# Substitutions in a minibinder against a bacterial PIN domain protein

The site on this bacterial PIN domain-containing protein posed a problem of mixed chemistry. Its largely helical surface set leucines and isoleucines among polar and charged side chains, so a binder had to cover the greasy patches without leaving buried polar groups unpartnered.

Target sequence: MTMKVYLDNCCYNRPYDDQNYLSISLETQAKLLVQLLIKEKHLELASSFILDYENSCNPYMDRKTAIKNFLNDNVSDYVCSEKSEEVITKAEIVMATGVKMKDSCHIVCAEMMKCDYLLSTDKGMLKYKSDTLKLLNPIEFIDLLNGGNKNDD

Starting binder sequence: MSKLIKISIRSFASVLASLYKLQKLLETGDPEEASRIIEPMLDYLEGQIKELEDAAKKHPKKRSVWEQLARLYRSPYRILKNLLPRRER

A model of the two together, with the target as the first chain:
């Protein structure tokens, strides 16, 4: 069964953050590995009108275009803007736990699509506990795929 | 996905997870202890980059995958190299 993953905007933009910090560089490489697995169809990719809107606001044309092309080429499940009222209503419930509005919308979209994982580098967002969605840093995610190096076949 | 590509992906994931666990030691710990961890990792990463670049030449059907894997290794390599003590001028 193919796992379905949703990456938030900060995860997509991690390669453009200061790579002189080891944690940022490692998170970048983990996220790029996830993108490779998606391109090779070992993971199913989900996205949303929220993510598309955030990317459209990116002032750096090269970054905006690279992310847009990856999404267009690989997305297989999508929450469209026609669902915006449902997303916002559900996001208010997530916000009550302390998650910011934009992040809450991502979580709701991922839950609506029944994603297995939401990948993010935002520590505040990663504290949210969902019944159905696992929120992970991309490093934690690839470590999980590798079986934590304990039961390697 | 070929068996060889799967092995390379598992190896890369293991390296990243190990470095992430050790990042505080590598950035802020004793320089001699950090160097003892970093130097073998640089040797390993350099060898892996070379193997992946060679695989890209050898297997043109999946060249893009091999090249992307090699690129994934280069950023941690540069960062770890910069953590080693520099020579004095």
């Amino acid at each position: 069964m193919t796992m379905k993953v949703y990456l938030d905007n900060c995860c997509y933009n991690r390669p453009y953050d200061d790579q002189n910090y080891l944690s940022i560089s490692l998170e970048t490489q983990a996220k790029l590995l996830v993108q490779l697995l998606i391109k090779e169809k070992h993971l199913e990719l989900a996205s949303s009108f929220i993510l598309d809107y955030e990317n459209s606001c990116n002032p750096y044309m090269d970054r905006k275009t690279a992310i847009k092309n990856f999404l267009n080429d690989n997305v297989s499940d999508y929450v469209c803007s026609e669902k915006s009222e449902e997303v916002i209503t559900k996001a208010e419930i997530v916000m009550a736990t302390g998650v910011k509005m934009k992040d809450s919308c991502h979580i709701v979209c991922a839950e609506m699509m029944k994603c297995d994982y939401l990948l993010s580098t935002d520590k505040g967002m990663l504290k949210y506990k969902s019944d159905t969605l696992k929120l992970l840093n991309p490093i934690e995610f690839i470590d999980l795929l590798n079986g934590g190096n304990k039961n390697d076949d | 996905m070929s068996k060889l590509i799967k092995i390379s992906i598992r190896s890369f994931a293991s390296v990243l997870a190990s470095l992430y666990k050790l990042q505080k030691l590598l950035e802020t710990g004793d320089p001699e202890e950090a160097s003892r961890i970093i130097e073998p990792m640089l040797d390993y990463l350099e060898g892996q980059i070379k193997e992946l670049e060679d695989a890209a030449k050898k297997h043109p059907k999946k060249r893009s995958v091999w090249e992307q894997l090699a690129r994934l290794y280069r950023s941690p390599y540069r960062i770890l190299k910069n953590l080693l003590p520099r020579r004095e001028r």

The 89-residue binder met the target mainly through its first and third helices. Each variant was made from, and compared with, the best design up to that point, called the template. All structures and outcomes here were predicted by a model and were not checked by experiment.

## Methionine 1 to isoleucine and leucine 69 to isoleucine

The binder's N-terminal Met1 rested against target His42, while Leu69, in the third helix, lay on target Leu36. With both changed to isoleucine, the modelled interface deteriorated sharply. No reliable binding arrangement emerged. Isoleucine branches close to the backbone and may have fitted the helix poorly, but neither substitution was tested alone.

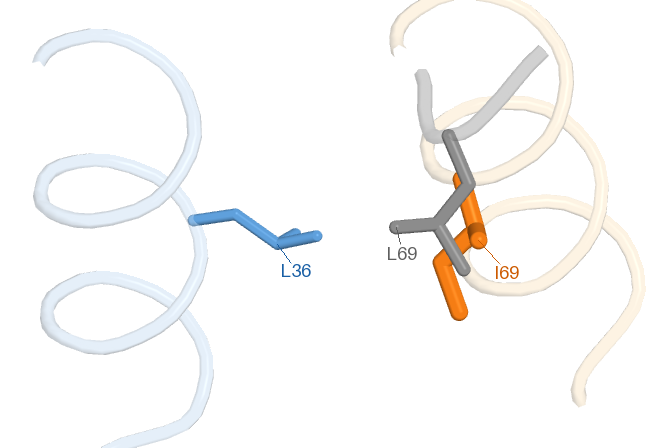
Leucine 69 to isoleucine beside target Leu36, with the old side chain in gray, the new one in orange and the target in blue. These views use one predicted model apiece and draw its polar contacts as dashes; only those that persist from model to model count as bonds in the text.

## Leucine 69 to valine and leucine 72 to lysine

Binder Leu69 and Leu72 together covered the target's Leu32, Leu33 and Leu36. The variant carrying valine and lysine in their place was far less likely to bind, by the model, and could not be placed with confidence. Shortening one side chain and putting a charge on the other probably spoiled the hydrophobic cover.

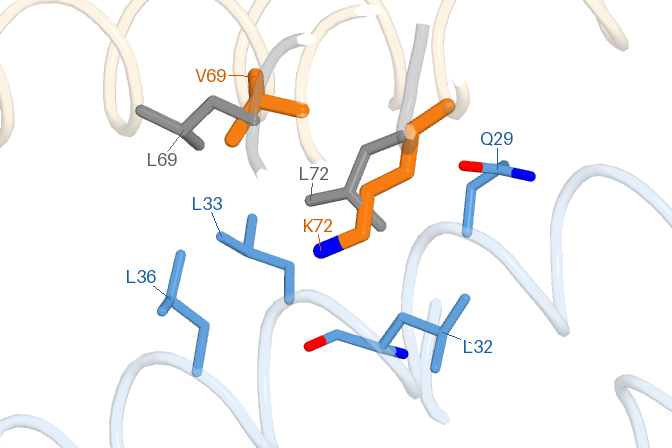
Leucine 69 to valine and leucine 72 to lysine, with target Gln29, Leu32, Leu33 and Leu36.

## Isoleucine 79 to valine

Ile79, late in the binder's third helix, touched target Leu22 and Ser25. Trimming it to valine improved the modelled interface, and this variant became the template. Val79 kept Leu22 but left Ser25, and binder Gln23 drew back from Leu22. The smaller side chain may have eased crowding, although the contacts did not explain the gain.

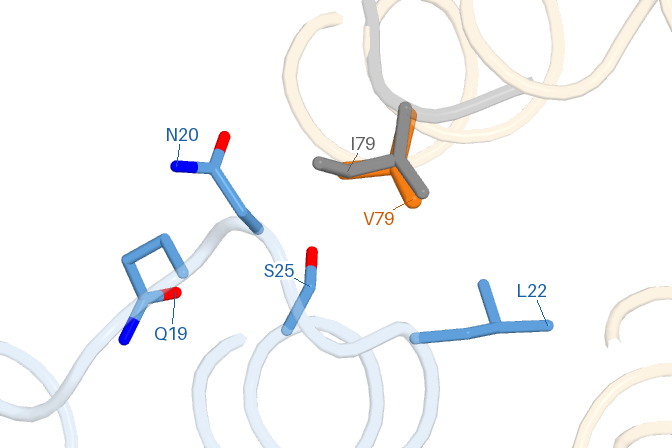
Isoleucine 79 to valine, with target Gln19, Asn20, Leu22 and Ser25.

## Serine 14 to glutamine

Ser14, in the binder's first helix, only grazed target Asn146. Glutamine left the modelled interface essentially unchanged and was not kept. The longer side chain found no lasting partner, suggesting that it faced mostly solvent.

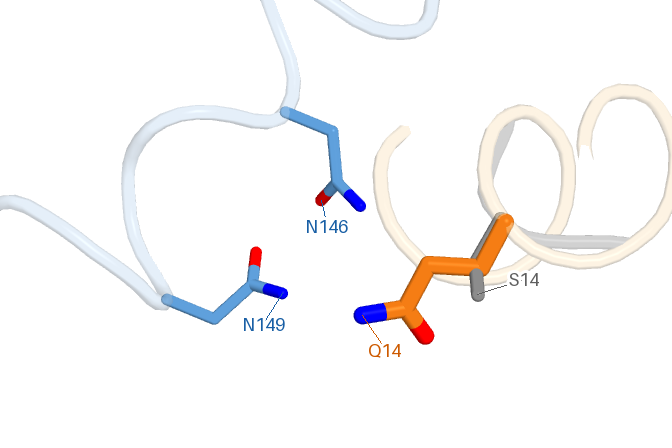
Serine 14 to glutamine, with target Asn146 and Asn149.

## Glutamine 23 to aspartate

Further along the first helix, binder Gln23 brushed target Leu22 and Ser23. Aspartate made the design much less likely to bind, by the model. Asp23 lay against Leu22, and binder Ala13 and Leu16 reached target Asn146 and Leu26. However, Leu16 left target Ile142, and binder Tyr20 lost its packing against target Glu27 and its hydrogen bond to target Asn137. A short, charged side chain beside a leucine may have shifted the helix in this template.

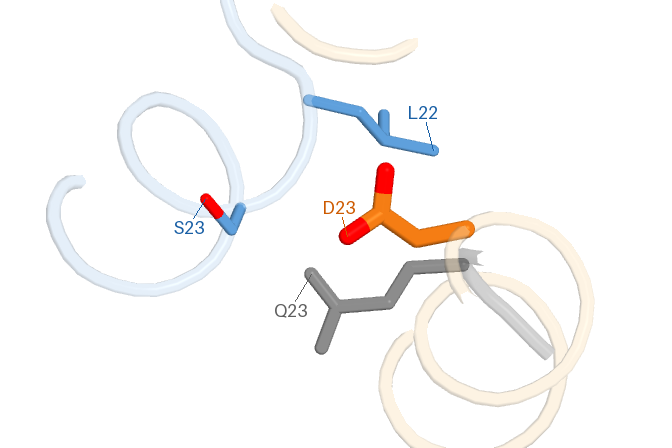
Glutamine 23 to aspartate, with target Leu22 and Ser23.

## Glutamine 23 to aspartate and lysine 61 to arginine

The same substitution at the rim of target Leu22 was paired with arginine at binder Lys61, a loop residue with no regular target contact. Again the modelled interface deteriorated badly. Arg61 found no partner, and despite new packing elsewhere, binder Leu16 and Tyr20 suffered the same losses as before, which pointed to the aspartate.

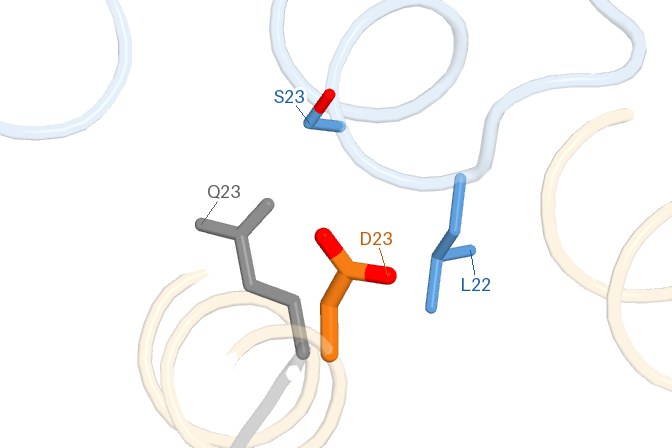
Glutamine 23 to aspartate in the variant with Arg61, beside target Leu22 and Ser23.

## Lysine 6 to methionine and glutamine 23 to aspartate

Binder Lys6, early in the first helix, had no settled partner, and Gln23 skimmed target Leu22 and Ser23. This pair of substitutions left the design far less likely to bind, by the model. No dependable pose was found. Aspartate alone had already been costly in this template, so the methionine's role was unclear.

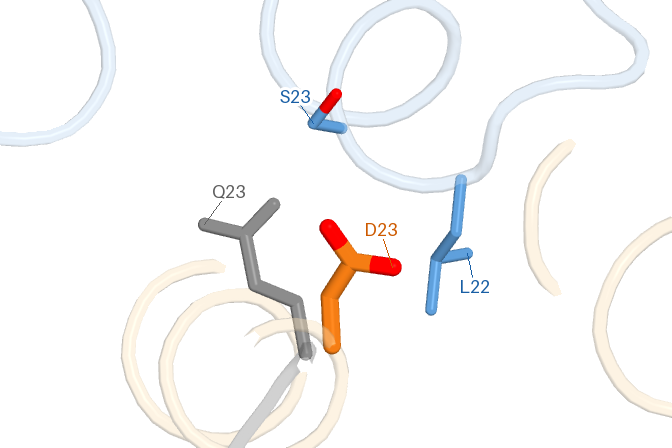
Glutamine 23 to aspartate in the variant with Met6, beside target Leu22 and Ser23.

## Glutamine 68 to tyrosine

Gln68, in the binder's third helix, made glancing contact with target Leu36 and Lys39. With tyrosine there, the modelled interface held level, and the template stayed. Tyr68 lay across target Leu32 and Leu36 and hydrogen-bonded to the Leu32 backbone, while binder Ile9 and Val65 gained target Leu37 and Leu36. Why this extra contact brought no advantage was not evident.

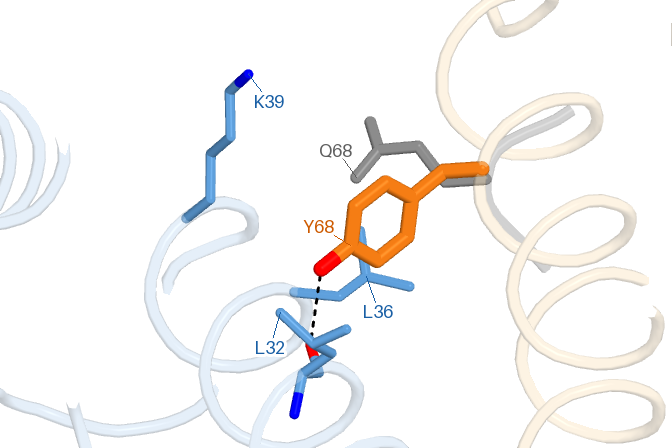
Glutamine 68 to tyrosine, with target Leu32, Leu36 and Lys39.

## Alanine 17 to valine and isoleucine 38 to leucine

Binder Ala17, in the first helix, sat against target Asp143, whereas Ile38, in the second, had no consistent target contact. The double variant was less likely to bind, by the model. Val17 stayed on Asp143 and Leu38 remained outside the interface, but hydrogen bonds from binder Tyr20 to target Asn137 and from binder Ser75 to target Ser25 disappeared. Either substitution could have nudged the helices.

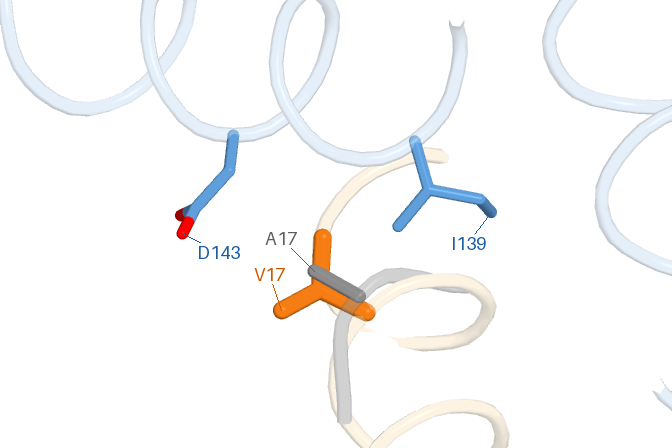
Alanine 17 to valine, with target Ile139 and Asp143.

## Lysine 6 to histidine and glutamate 27 to isoleucine

Binder Lys6 lacked a stable contact, but binder Glu27, in the first helix, both leaned on target Leu22 and hydrogen-bonded to its backbone. The modelled interface deteriorated when the two were replaced. His6 engaged nothing steadily, and Ile27 touched Leu22 but could not form the hydrogen bond, a plausible cost. Binder Leu26 also left Leu22, and binder Tyr20 lost its bond to target Asn137.

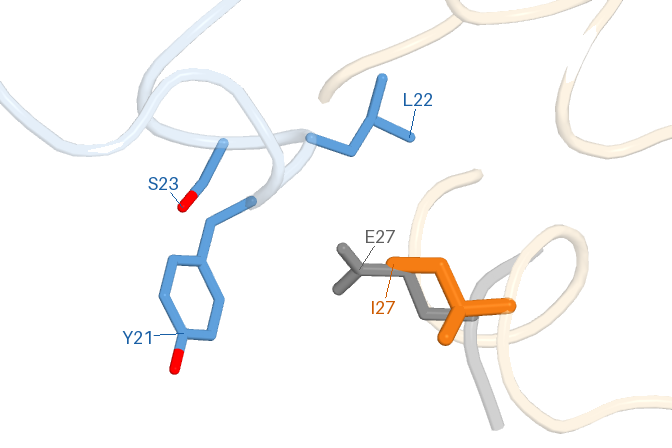
Glutamate 27 to isoleucine, with target Tyr21, Leu22 and Ser23.

## Leucine 16 to isoleucine and glutamate 27 to leucine

Leu16, central to the binder's first helix, nestled among target Gln29, Ala30, Ile139 and Ile142, while binder Glu27 held target Leu22. By the model, this variant was less likely to bind. Ile16 traded Gln29 and Ala30 for target Leu26, and Leu27 hardly reached Leu22. Binder Tyr20 came away from target Ser23 and Glu27, losing its hydrogen bond to the latter. Both the altered branching and the missing carboxylate may have contributed.

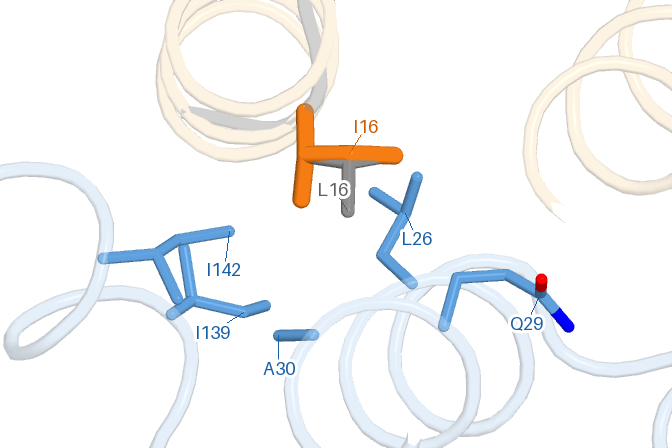
Leucine 16 to isoleucine, with target Leu26, Gln29, Ala30, Ile139 and Ile142.

## Alanine 17 to valine and leucine 72 to methionine

Binder Ala17 touched target Asp143, and binder Leu72 covered target Leu32 and Leu33. The modelled interface improved greatly, and both substitutions entered the template. Val17 added target Ile142, Met72 added target Gln29, and binder Val65 reached target Leu36. These gains apparently outweighed the loss of binder Tyr20's bond to target Asn137 and binder Pro76's contact with Gln29. Flexible, uncharged methionine may have followed the surface better than leucine. Valine had also appeared in a poorer variant, and neither substitution could be credited alone.

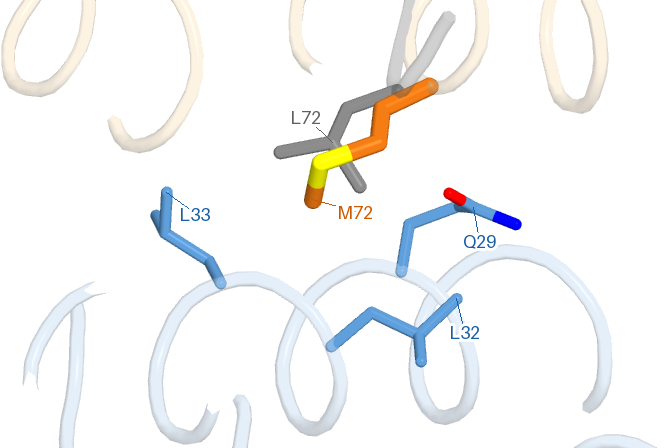
Leucine 72 to methionine, with target Gln29, Leu32 and Leu33.

## Serine 14 to glutamine with Val17 and Met72

In the new template, binder Ser14 hydrogen-bonded to target Asn146. Glutamine made the design neither more nor less likely to bind, by the model, and serine stayed. Gln14 merely brushed target Asn146 and Lys150, so this peripheral bond seemed dispensable.

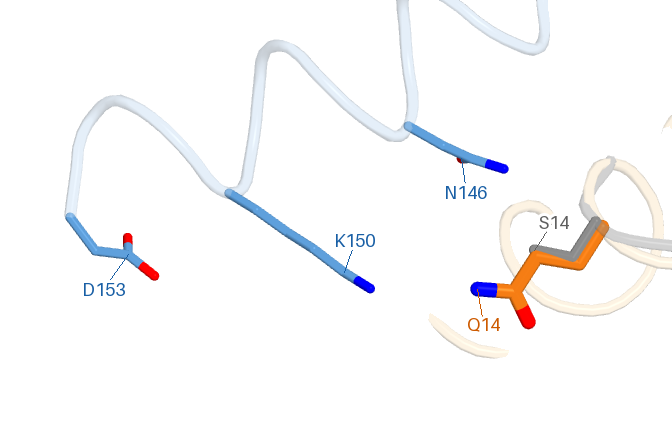
Serine 14 to glutamine, with target Asn146, Lys150 and Asp153.

## Serine 14 to glutamine and serine 75 to alanine

Binder Ser14 bonded to target Asn146, while Ser75, in the third helix, bonded to target Ser25 and touched Gln29. Replacing both made no real difference to the modelled interface, and neither substitution was adopted. Ala75 retained Gln29, but both hydrogen bonds went, as did binder Arg10's packing on Asn146. Water could probably satisfy these polar groups about as well.

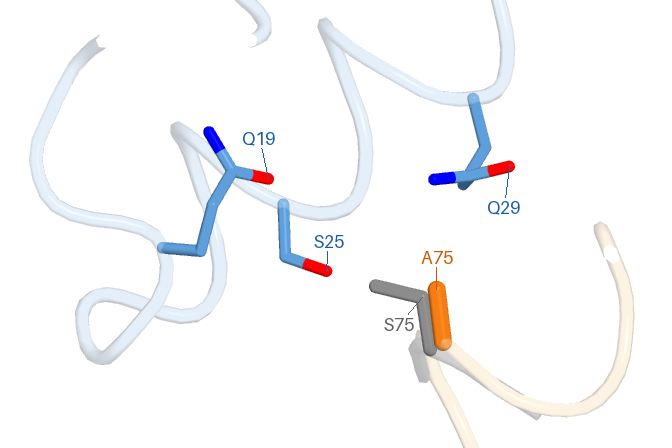
Serine 75 to alanine, with target Gln19, Ser25 and Gln29.

## Lysine 6 to methionine

Binder Lys6 now just reached target His42. The methionine variant was about as likely to bind, by the model, so lysine remained. Met6 touched His42 equally lightly, suggesting that charge mattered little here.

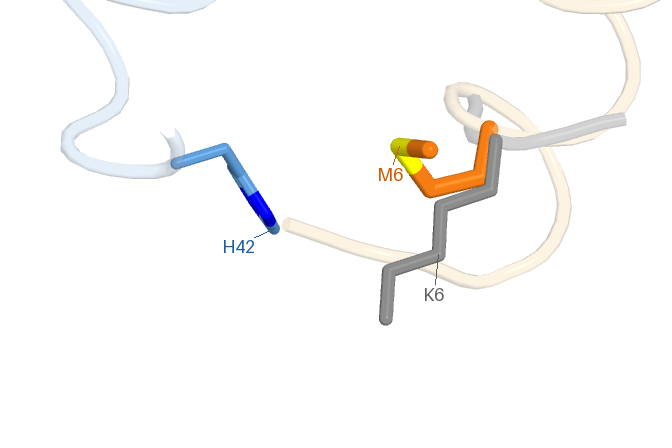
Lysine 6 to methionine, with target His42.

## Tyrosine 20 to methionine and leucine 80 to phenylalanine

Binder Tyr20 lay among target Ser23, Leu26, Glu27 and Ile139 and hydrogen-bonded to that glutamate; binder Leu80, in the third helix, met target Leu22. A severe deterioration of the modelled interface followed, leaving no credible pose. Methionine lacked tyrosine's ring and hydroxyl, and phenylalanine may have crowded Leu22, but their effects could not be separated.

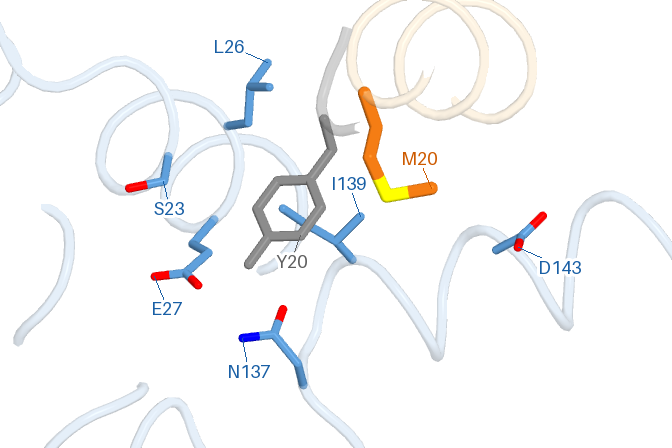
Tyrosine 20 to methionine, with target Ser23, Leu26, Glu27, Asn137, Ile139 and Asp143.

## Phenylalanine 12 to leucine and glutamine 23 to aspartate

In the binder's first helix, Phe12 covered target Gln29 and Leu33, and Gln23 grazed target Leu22 and Ser23. The modelled interface stayed about the same, as did the template. Leu12 kept only Leu33, and Asp23 settled against Leu22. Binder Pro76 gained target Leu26, while binder Leu16 left target Ala30, binder Leu26 left Leu22, and binder Glu27 lost its bond to the Leu22 backbone. Tyr20 kept its contacts this time, so aspartate's cost apparently depended on the template or on the accompanying leucine.

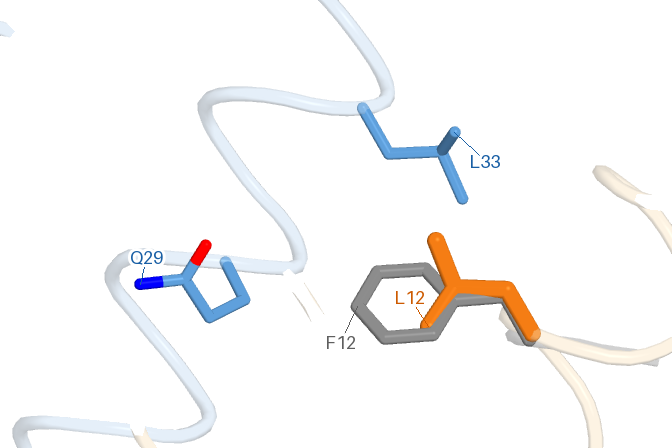
Phenylalanine 12 to leucine, with target Gln29 and Leu33.

## The best design

The best design combined alanine 17 to valine, leucine 72 to methionine and isoleucine 79 to valine. Its interface was confidently predicted, and it was far more likely to bind than the starting design, by the model.

Final binder sequence: MSKLIKISIRSFASVLVSLYKLQKLLETGDPEEASRIIEPMLDYLEGQIKELEDAAKKHPKKRSVWEQLARMYRSPYRVLKNLLPRRER

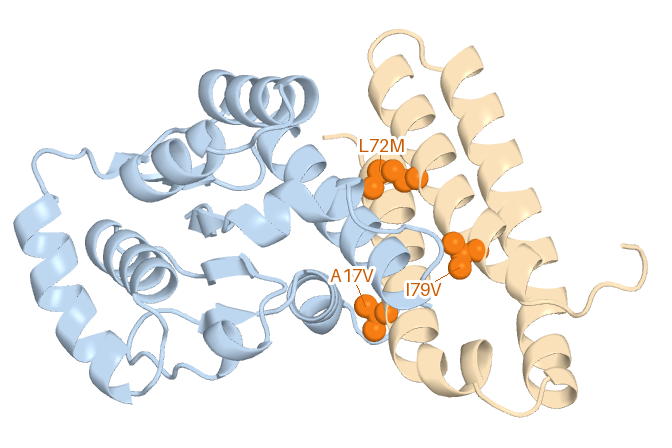
The final complex, with the target in pale blue, the binder in pale orange and the side chains changed from the start as orange spheres.

## What the target wanted from a binder

The predictions favored well-fitted hydrophobic cover. Binder Ile9, Phe12, Val65, Leu69 and Met72 covered the target helix from Gln29 to Leu37, binder Leu16 and Val17 met target Ile142, and the compact Val79 suited target Leu22. The polar groups that seemed worth keeping were binder Tyr20's hydroxyl, bonded to target Glu27, and binder Glu27's carboxylate, bonded to the target's Leu22 backbone, though the latter bond was once lost without net cost. Binder positions 6, 14, 68 and 75 tolerated the substitutions made there in level-ranking variants, without benefit.

The predictions argued against aspartate at binder position 23, which was tolerated in only one context. On the weaker evidence of paired substitutions, they also disfavored isoleucine or valine at 69, isoleucine at 16, lysine at 72, hydrophobic residues at 27, and replacing Tyr20 while enlarging Leu80. Fit appeared to matter more than simply adding contacts.